Designing a minibinder against pyruvate formate-lyase 1-activating enzyme

We start with a helical minibinder of 70 residues, resting against a helix and a neighbouring loop of pyruvate formate-lyase 1-activating enzyme from Escherichia coli O6:H1. All the structures and binding outcomes here are computed predictions, not measurements.

Target sequence: SVIGRIHSFESCGTVDGPGIRFITFFQGCLMRCLYCHNRDTWDTHGGKEVTVEDLMKEVVTYRHFMNASGGGVTASGGEAILQAEFVRDWFRACKKEGIHTCLDTNGFVRRYDPVIDELLEVTDLVMLDLKQMNDEIHQNLVGVSNHRTLEFAKYLANKNVKVWIRYVVVPGWSDDDDSAHRLGEFTRDMGNVEKIELLPYHELGKHKWVAMGEEYKLDGVKPPKKETMERVKGILEQYGHKVMF

Starting design: DRMLRENMEAAERLFDEGLPREEYIRQFAEASLEIVQRLLPDLEFSKDKFRRYMSRYGRELLPEIRRRRQ

Co-folded model of the target and the binder:
């Protein structure tokens, strides 16, 4: 059977999709976001090994609360799609039990192997992180080009997969009007976006960088003001989006 | 773990009160809702859908509670 590598799980999460969710934080990520709160999930060889059966033992004990609240399971972490075969098998087991499935992904898909479609067939909701529409800024903020993520966004749209967009507002990096307009237009053109969640930047993950002996390059950057969040929200709403922060 | 434990404790308490079946089911759904609201106060969800689901679950759970009380 396929083995997964996870950092941790949260049995009653409330911030990674609708309702009460069992959230598995998968180990491994290819992005190097300056604001990453889960820096300790980057190493693809870290974490612990689990089977689908191991996870399902925990998941099914929460089934009724998840279903009653409109929740389910969420595959999150570093980047769950790096383990698409395991996530597909886990989601298949969840769907067999009548449990809603959510994939939280940064969309960095390098190859469209058949497993990607197989995973999407058993995914009820994709929470897609779009971090900067300006590729130069994206490369500096995230460490990779946004091209593969944008390609994946279009792929989801072509398959009419339900999507929630997450956008982190970082002063000086992603709080400008041009970026908001580009995001609004792109996500409107996708046609499958149910809502956009705006997240204000916070230094909550800084301690993990320091603990690992790493420089926190956003040191001194403050959370965006409420007025900034309202301005970005207002721009996105011009494109017809439901926007929440 | 805490939410699951408190929910089972509520089911057992309501059973011990000797309530009629339909009143037990109704009160179980309300107790479950109160537990979630207390432990997860910021969660937004449909309370009506939650109650309906937990009523069905409460009905299914009742034979297990009886077995545990034998």

The binder gathers Met3, Leu4, Asn7, Val36, Phe50 and Met54 around Phe65 of the target helix. Its Leu40 and Leu43 cover Thr14 and Ile20 of the target loop, while its Tyr53 and Tyr57 meet a more polar edge around target His64. Each candidate is made from the running best and compared with it.

1. Mutating Met3 to Phe in the binder's first helix and Phe50 to Trp in its third is expected to improve binding. Both keep their old partners, while Phe3 adds target Cys12 and Trp50 adds target Ile20. The larger rings may fill this hydrophobic patch better, though we cannot credit either alone. Elsewhere, binder Glu60 gains a hydrogen bond to target His64, and binder Asp1 and Val36 lose their contacts. This becomes the running best.

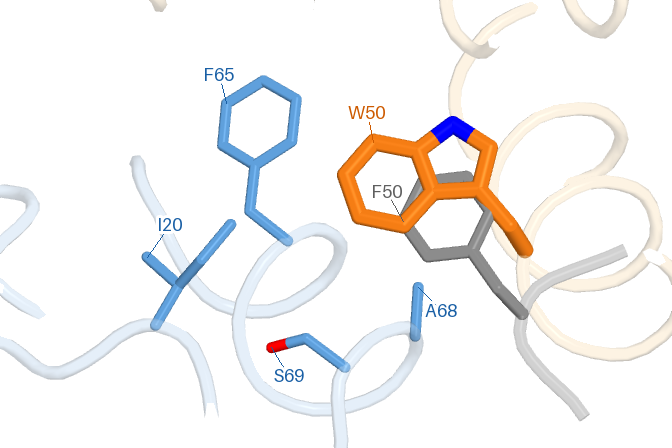
Phe50 to Trp, with the old side chain gray, the new one orange, and target Ile20, Phe65, Ala68 and Ser69 blue. The close-ups each come from a single predicted structure, whose polar contacts are dashed; the text follows the consensus of the predictions, so the two can differ.

2. Changing Arg2 to Glu and Tyr53 to Glu will, by prediction, leave a far weaker binder. Arg2, in the first helix, has no lasting contact with the target, while Tyr53, in the third, lies against target Asn67 and Ala68. The mutant cannot be placed reliably, so its contacts offer no explanation, though the shift toward negative charge may matter. We keep neither mutation.

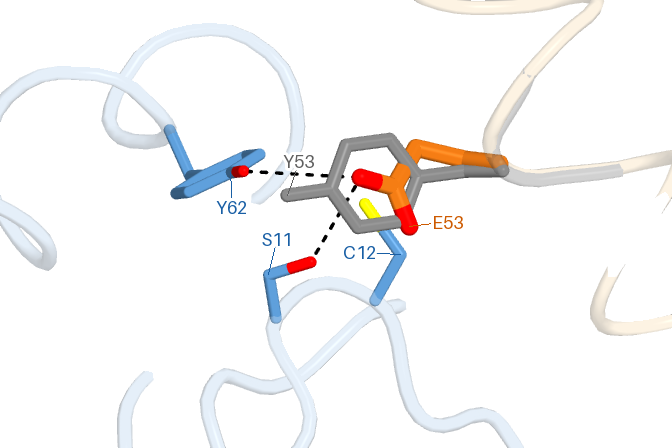
Tyr53 to Glu, with the old binder overlaid on the new pose and target Ser11, Cys12 and Tyr62 drawn.

3. The likely effect of Leu43 to Glu and Glu60 to Gln is that predicted binding gets much weaker. The binder sits differently: its loop residue 43 leaves target Gly19 and Ile20 for His64, and residue 60 trades target His64 for hydrogen bonds to Glu10 and the Cys12 backbone. A charge probably suits the nonpolar site of Leu43 poorly, although either mutation could contribute. The running best stands.

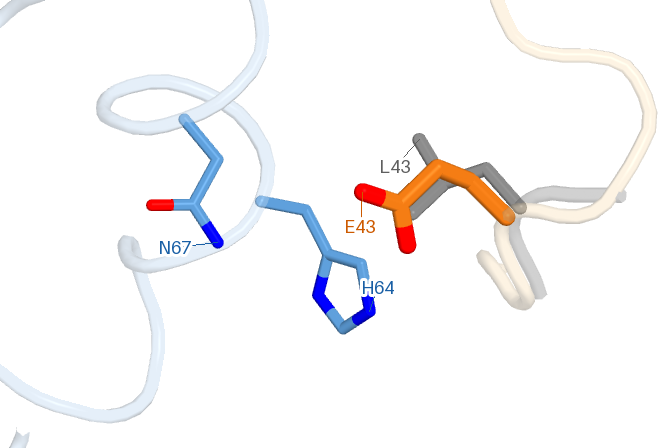
Leu43 to Glu, with the old binder overlaid on the new pose and target His64 and Asn67 drawn.

4. What Tyr53 to Glu and Arg56 to Leu do to modelled binding is strengthen it slightly. Glu53 keeps the tyrosine's contacts and adds hydrogen bonds to target His64 and Asn67, both natural donors for a carboxylate. One turn along, Leu56 only grazes the histidine that Arg56 rested against. We carry both forward. Since Glu53 is acceptable here, the loss in candidate 2 may reflect Glu2 or that particular combination.

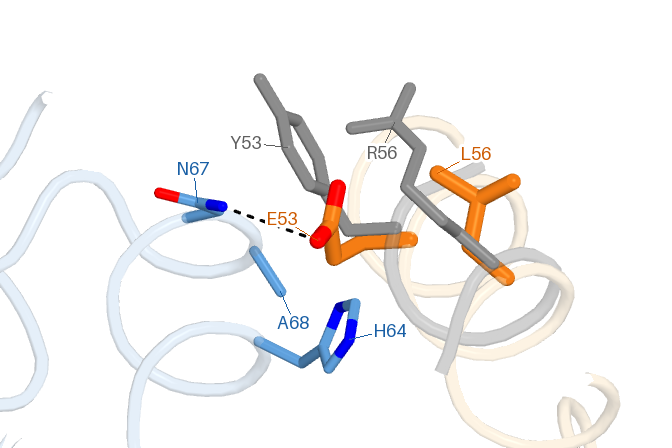
Tyr53 to Glu and Arg56 to Leu beside target His64, Asn67 and Ala68.

5. Mutating Trp50 to Ile and Tyr57 to Thr is expected to weaken binding greatly. In the running best, these third-helix rings both touch target Phe65, with Trp50 also reaching Ile20 and Ala68, and Tyr57 reaching His64. The mutant has no dependable pose. Losing both rings may remove too much surface, and beta-branched replacements tend to suit helices poorly. We discard the pair.

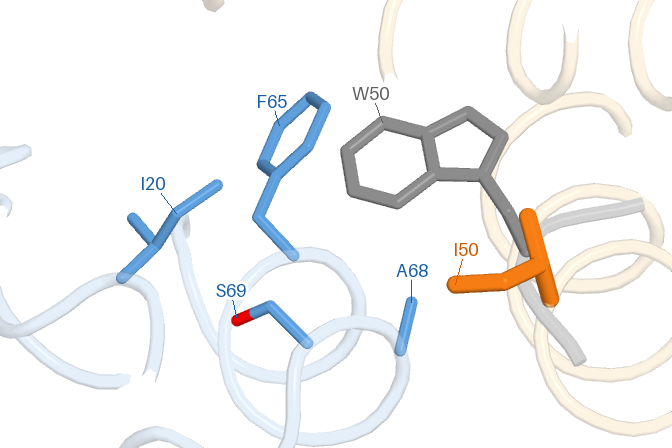
Trp50 to Ile, shown with target Ile20, Phe65, Ala68 and Ser69.

6. Changing Glu53 to Gly and Leu56 to Glu will leave, in the prediction, about as good a binder. Glycine gives up the hydrogen bonds and merely brushes target His64 and Ala68, while Glu56 settles against His64. Binder Leu43, Phe45 and Lys49 gain contacts with target Thr14, Ser69 and Ala68, respectively, which may compensate. The running best stays.

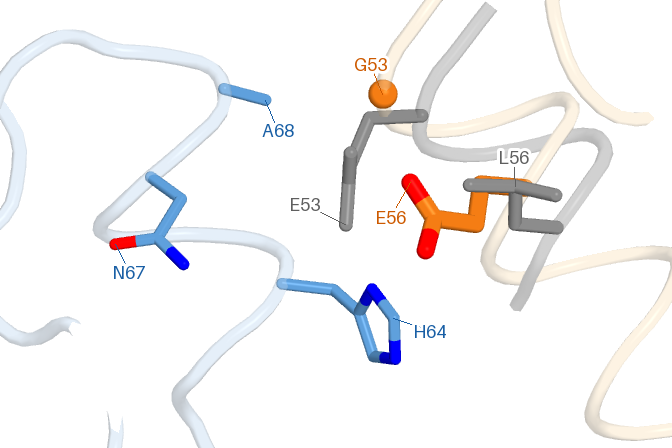
Glu53 to Gly and Leu56 to Glu beside target His64, Asn67 and Ala68.

7. The likely effect of Phe3 to Ile and Trp50 to Phe is weaker computed binding, though the call is uncertain. Ile3 keeps target Cys12 and Phe65 but exchanges Ile20 for Tyr62, and Phe50 retains only Ala68. Neither now reaches target Ile20, which may outweigh the contacts that binder Asp1 and Val36 regain. We keep neither.

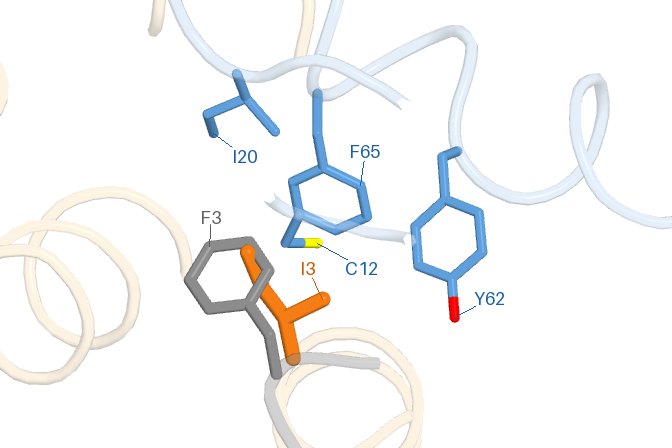
Phe3 to Ile among target Cys12, Ile20, Tyr62 and Phe65.

8. What Leu40 to Arg and Glu53 to Tyr do to predicted binding is weaken it. In the binder's loop, Arg40 stays on target Thr14 and hydrogen-bonds to the Cys12 backbone, but loses Ile20, as does binder Phe3. Tyr53 touches target His64, Asn67 and Ala68 without the glutamate's hydrogen bonds. The nonpolar and polar losses may add up, and we set the pair aside.

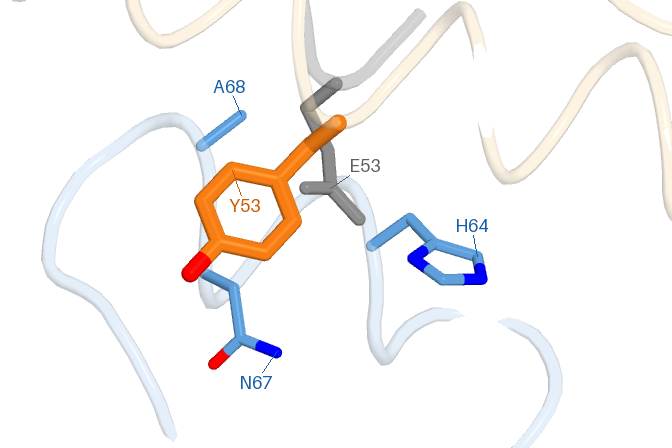
Glu53 to Tyr facing target His64, Asn67 and Ala68.

9. Mutating Arg21 to Glu and Glu53 to Tyr is expected to leave binding about as is. Position 21, in the binder's second helix, makes no steady contact either way. Tyr53 again lacks the hydrogen bonds, lying against just target Asn67 and Ala68, which suggests that those bonds are worth little by themselves. The running best is unchanged.

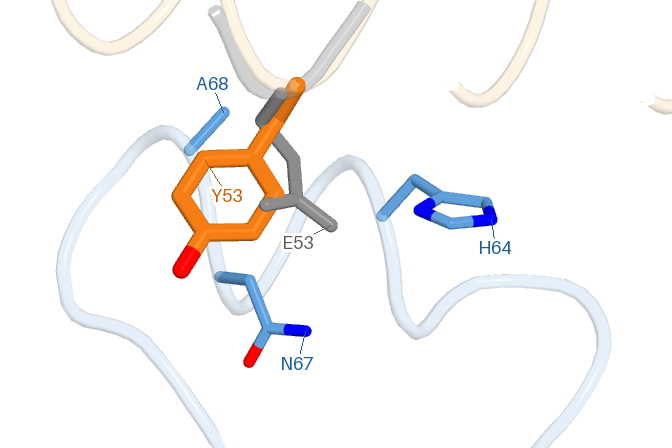
Glu53 to Tyr, with target His64, Asn67 and Ala68 alongside.

10. Changing Phe3 to Val and Phe45 to Lys will leave what is predicted to be a far weaker binder. Phe3 spans target Cys12, Ile20 and Phe65, whereas Phe45, in the binder's loop, only skims target Ala68 and Ser69. No trustworthy pose emerges afterward. Valine may be too short, or Phe45 may help shape the binder itself, but we cannot separate these possibilities. Both mutations are dropped.

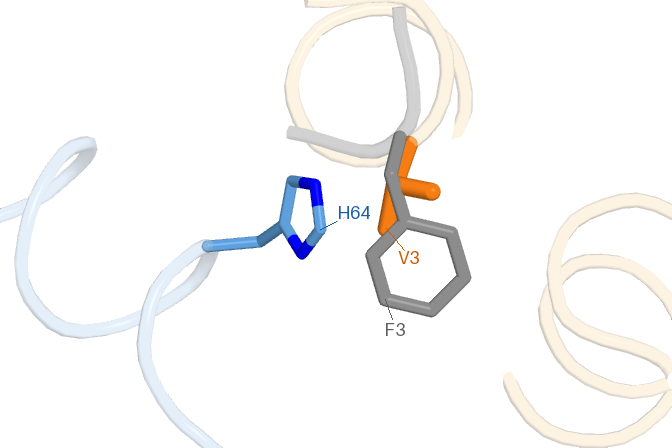
Phe3 to Val, with the old binder overlaid on the new pose and target His64 drawn.

11. The likely effect of Phe3 to Met and Tyr57 to Ala is that modelled binding gets neither stronger nor weaker. Met3 holds target Cys12 and Phe65 without Ile20, and Ala57 holds His64 without Phe65. Binder Asp1 regains a backbone hydrogen bond to target Tyr62, while binder Glu60 fits less closely against His64. Neither ring seems essential with Trp50 present. We stay with the running best.

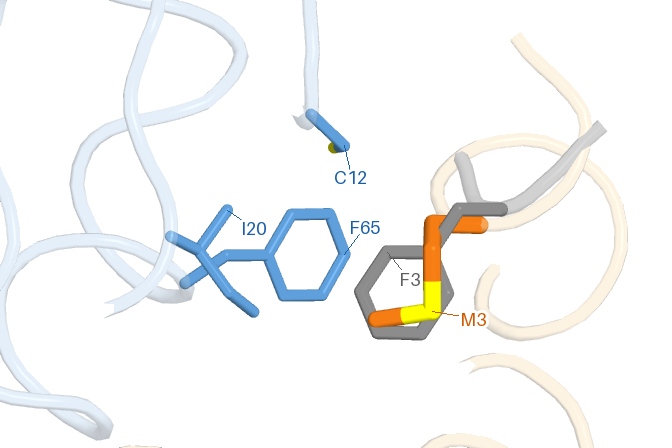
Phe3 to Met near target Cys12, Ile20 and Phe65.

12. What Leu40 to Arg and Lys47 to Pro do to computed binding is leave it much the same. Residue 40 trades target Thr14 and Ile20 for Cys12, which binder Phe3 releases, and position 47 in the third helix stays off the interface. Binder Lys49 gains a hydrogen bond to the backbone of target Asn67. Set beside candidate 8, this suggests that the cost of Arg40 depends on its company. Neither mutation goes forward.

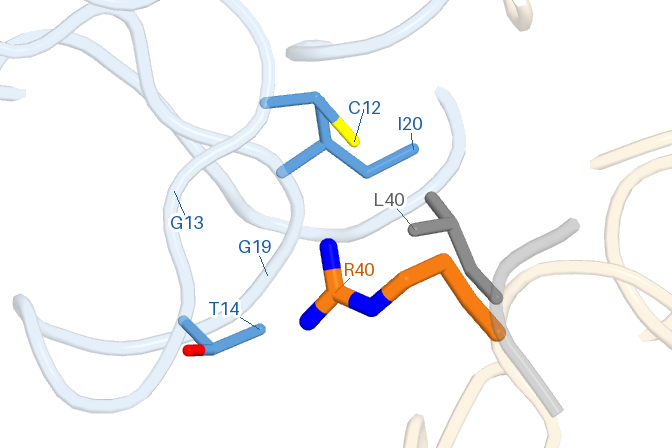
Leu40 to Arg beside target Cys12, Gly13, Thr14, Gly19 and Ile20.

13. Mutating Asn7 to Phe and Trp50 to Leu is expected to leave binding roughly unchanged. Position 7, in the first helix, touches target Phe65 before and after, while Leu50 loses Ile20 and Phe65 and keeps Ala68. The new ring may offset the missing tryptophan, as may a hydrogen bond from binder Lys49 to the backbone of target Asn67. The running best holds.

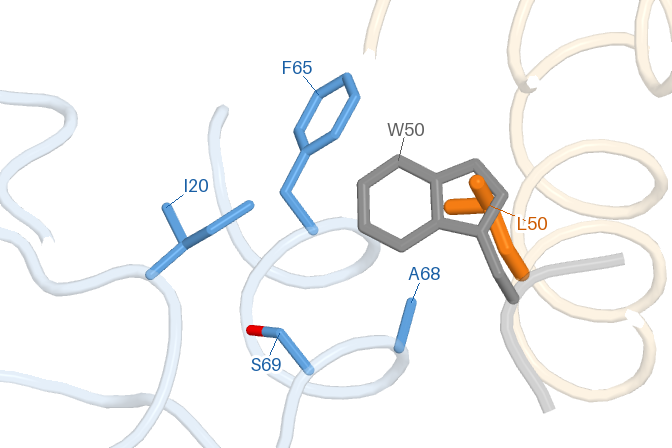
Trp50 to Leu, shown with target Ile20, Phe65, Ala68 and Ser69.

14. Changing Phe3 to Met and Ile35 to Val will leave a slightly stronger binder, as predicted here. The flexible methionine again keeps target Cys12 and Phe65 and gives up Ile20. Position 35, in the second helix, has no lasting target contact in either form. Binder Lys49 bonds to the backbone of target Asn67, but it also does so in candidates that merely tie, so the contacts do not clearly explain the gain. We keep both mutations.

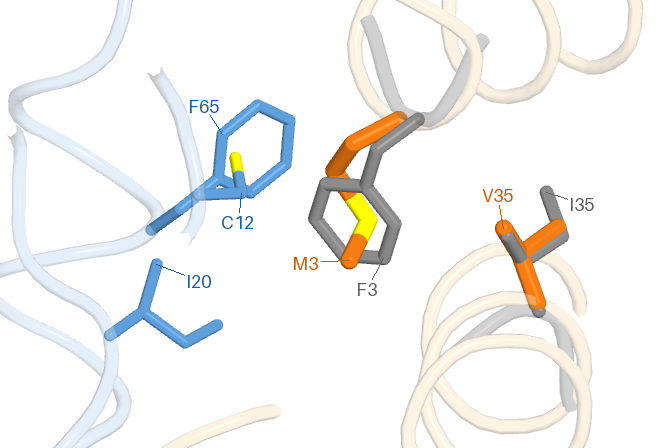
Phe3 to Met and Ile35 to Val, with target Cys12, Ile20 and Phe65.

15. The likely effect of Leu4 to Tyr and Leu56 to Asn is that predicted binding hardly moves. In the first helix, Tyr4 keeps target Thr61 and Tyr62 but loses Phe65. Asn56 gives up the leucine's faint touch on target His64. Both positions appear to have some latitude, and we adopt neither mutation.

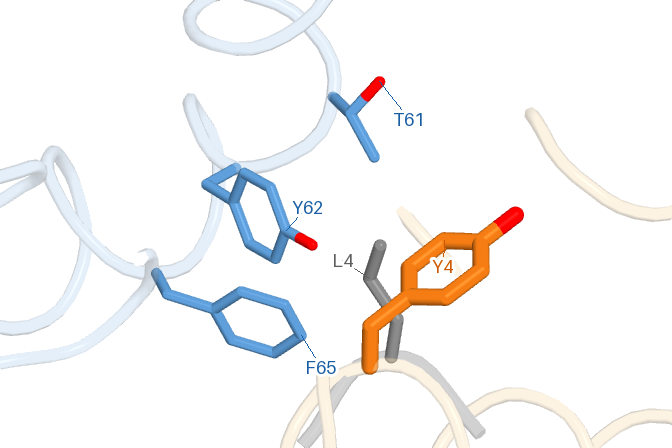
Leu4 to Tyr beside target Thr61, Tyr62 and Phe65.

The best design overall is candidate 14, which carries Ile35 to Val, Phe50 to Trp, Tyr53 to Glu and Arg56 to Leu, with position 3 back at methionine. Its interface is confidently modelled, and its predicted binding is far better than that of the start.

Final design: DRMLRENMEAAERLFDEGLPREEYIRQFAEASLEVVQRLLPDLEFSKDKWRREMSLYGRELLPEIRRRRQ

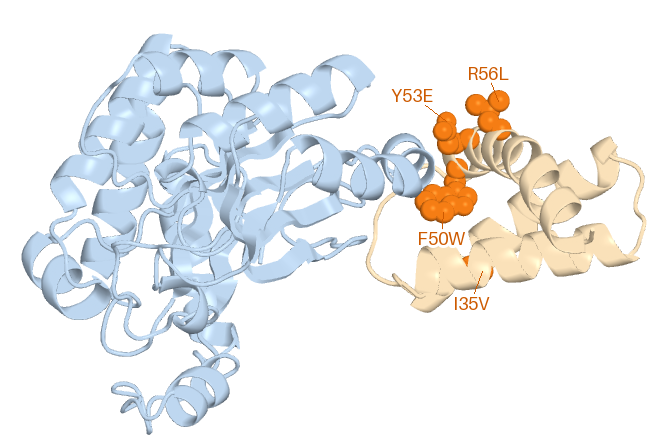
The whole final complex, with the target pale blue, the binder pale orange, and side chains that differ from the start as orange spheres.

So what does this target want? The predictions favor a hydrophobic cover over its Phe65 and Ile20. The binder supplies that with Trp at 50, Met or Phe at 3, Leu4 and Met54 alongside, and loop leucines at 40 and 43. At target His64 and Asn67, they lean toward hydrogen-bonding partners, here binder Glu53, Glu60 and Lys49, although positions 53, 56 and 57 accept quite different side chains.

They disfavor removing the rings at binder positions 50 and 57 together. They also warn against charge at 43 or 45, Glu2 combined with Glu53, and Arg40 combined with Tyr53. Each warning comes from paired mutations, so it applies most firmly to the pair that was tried.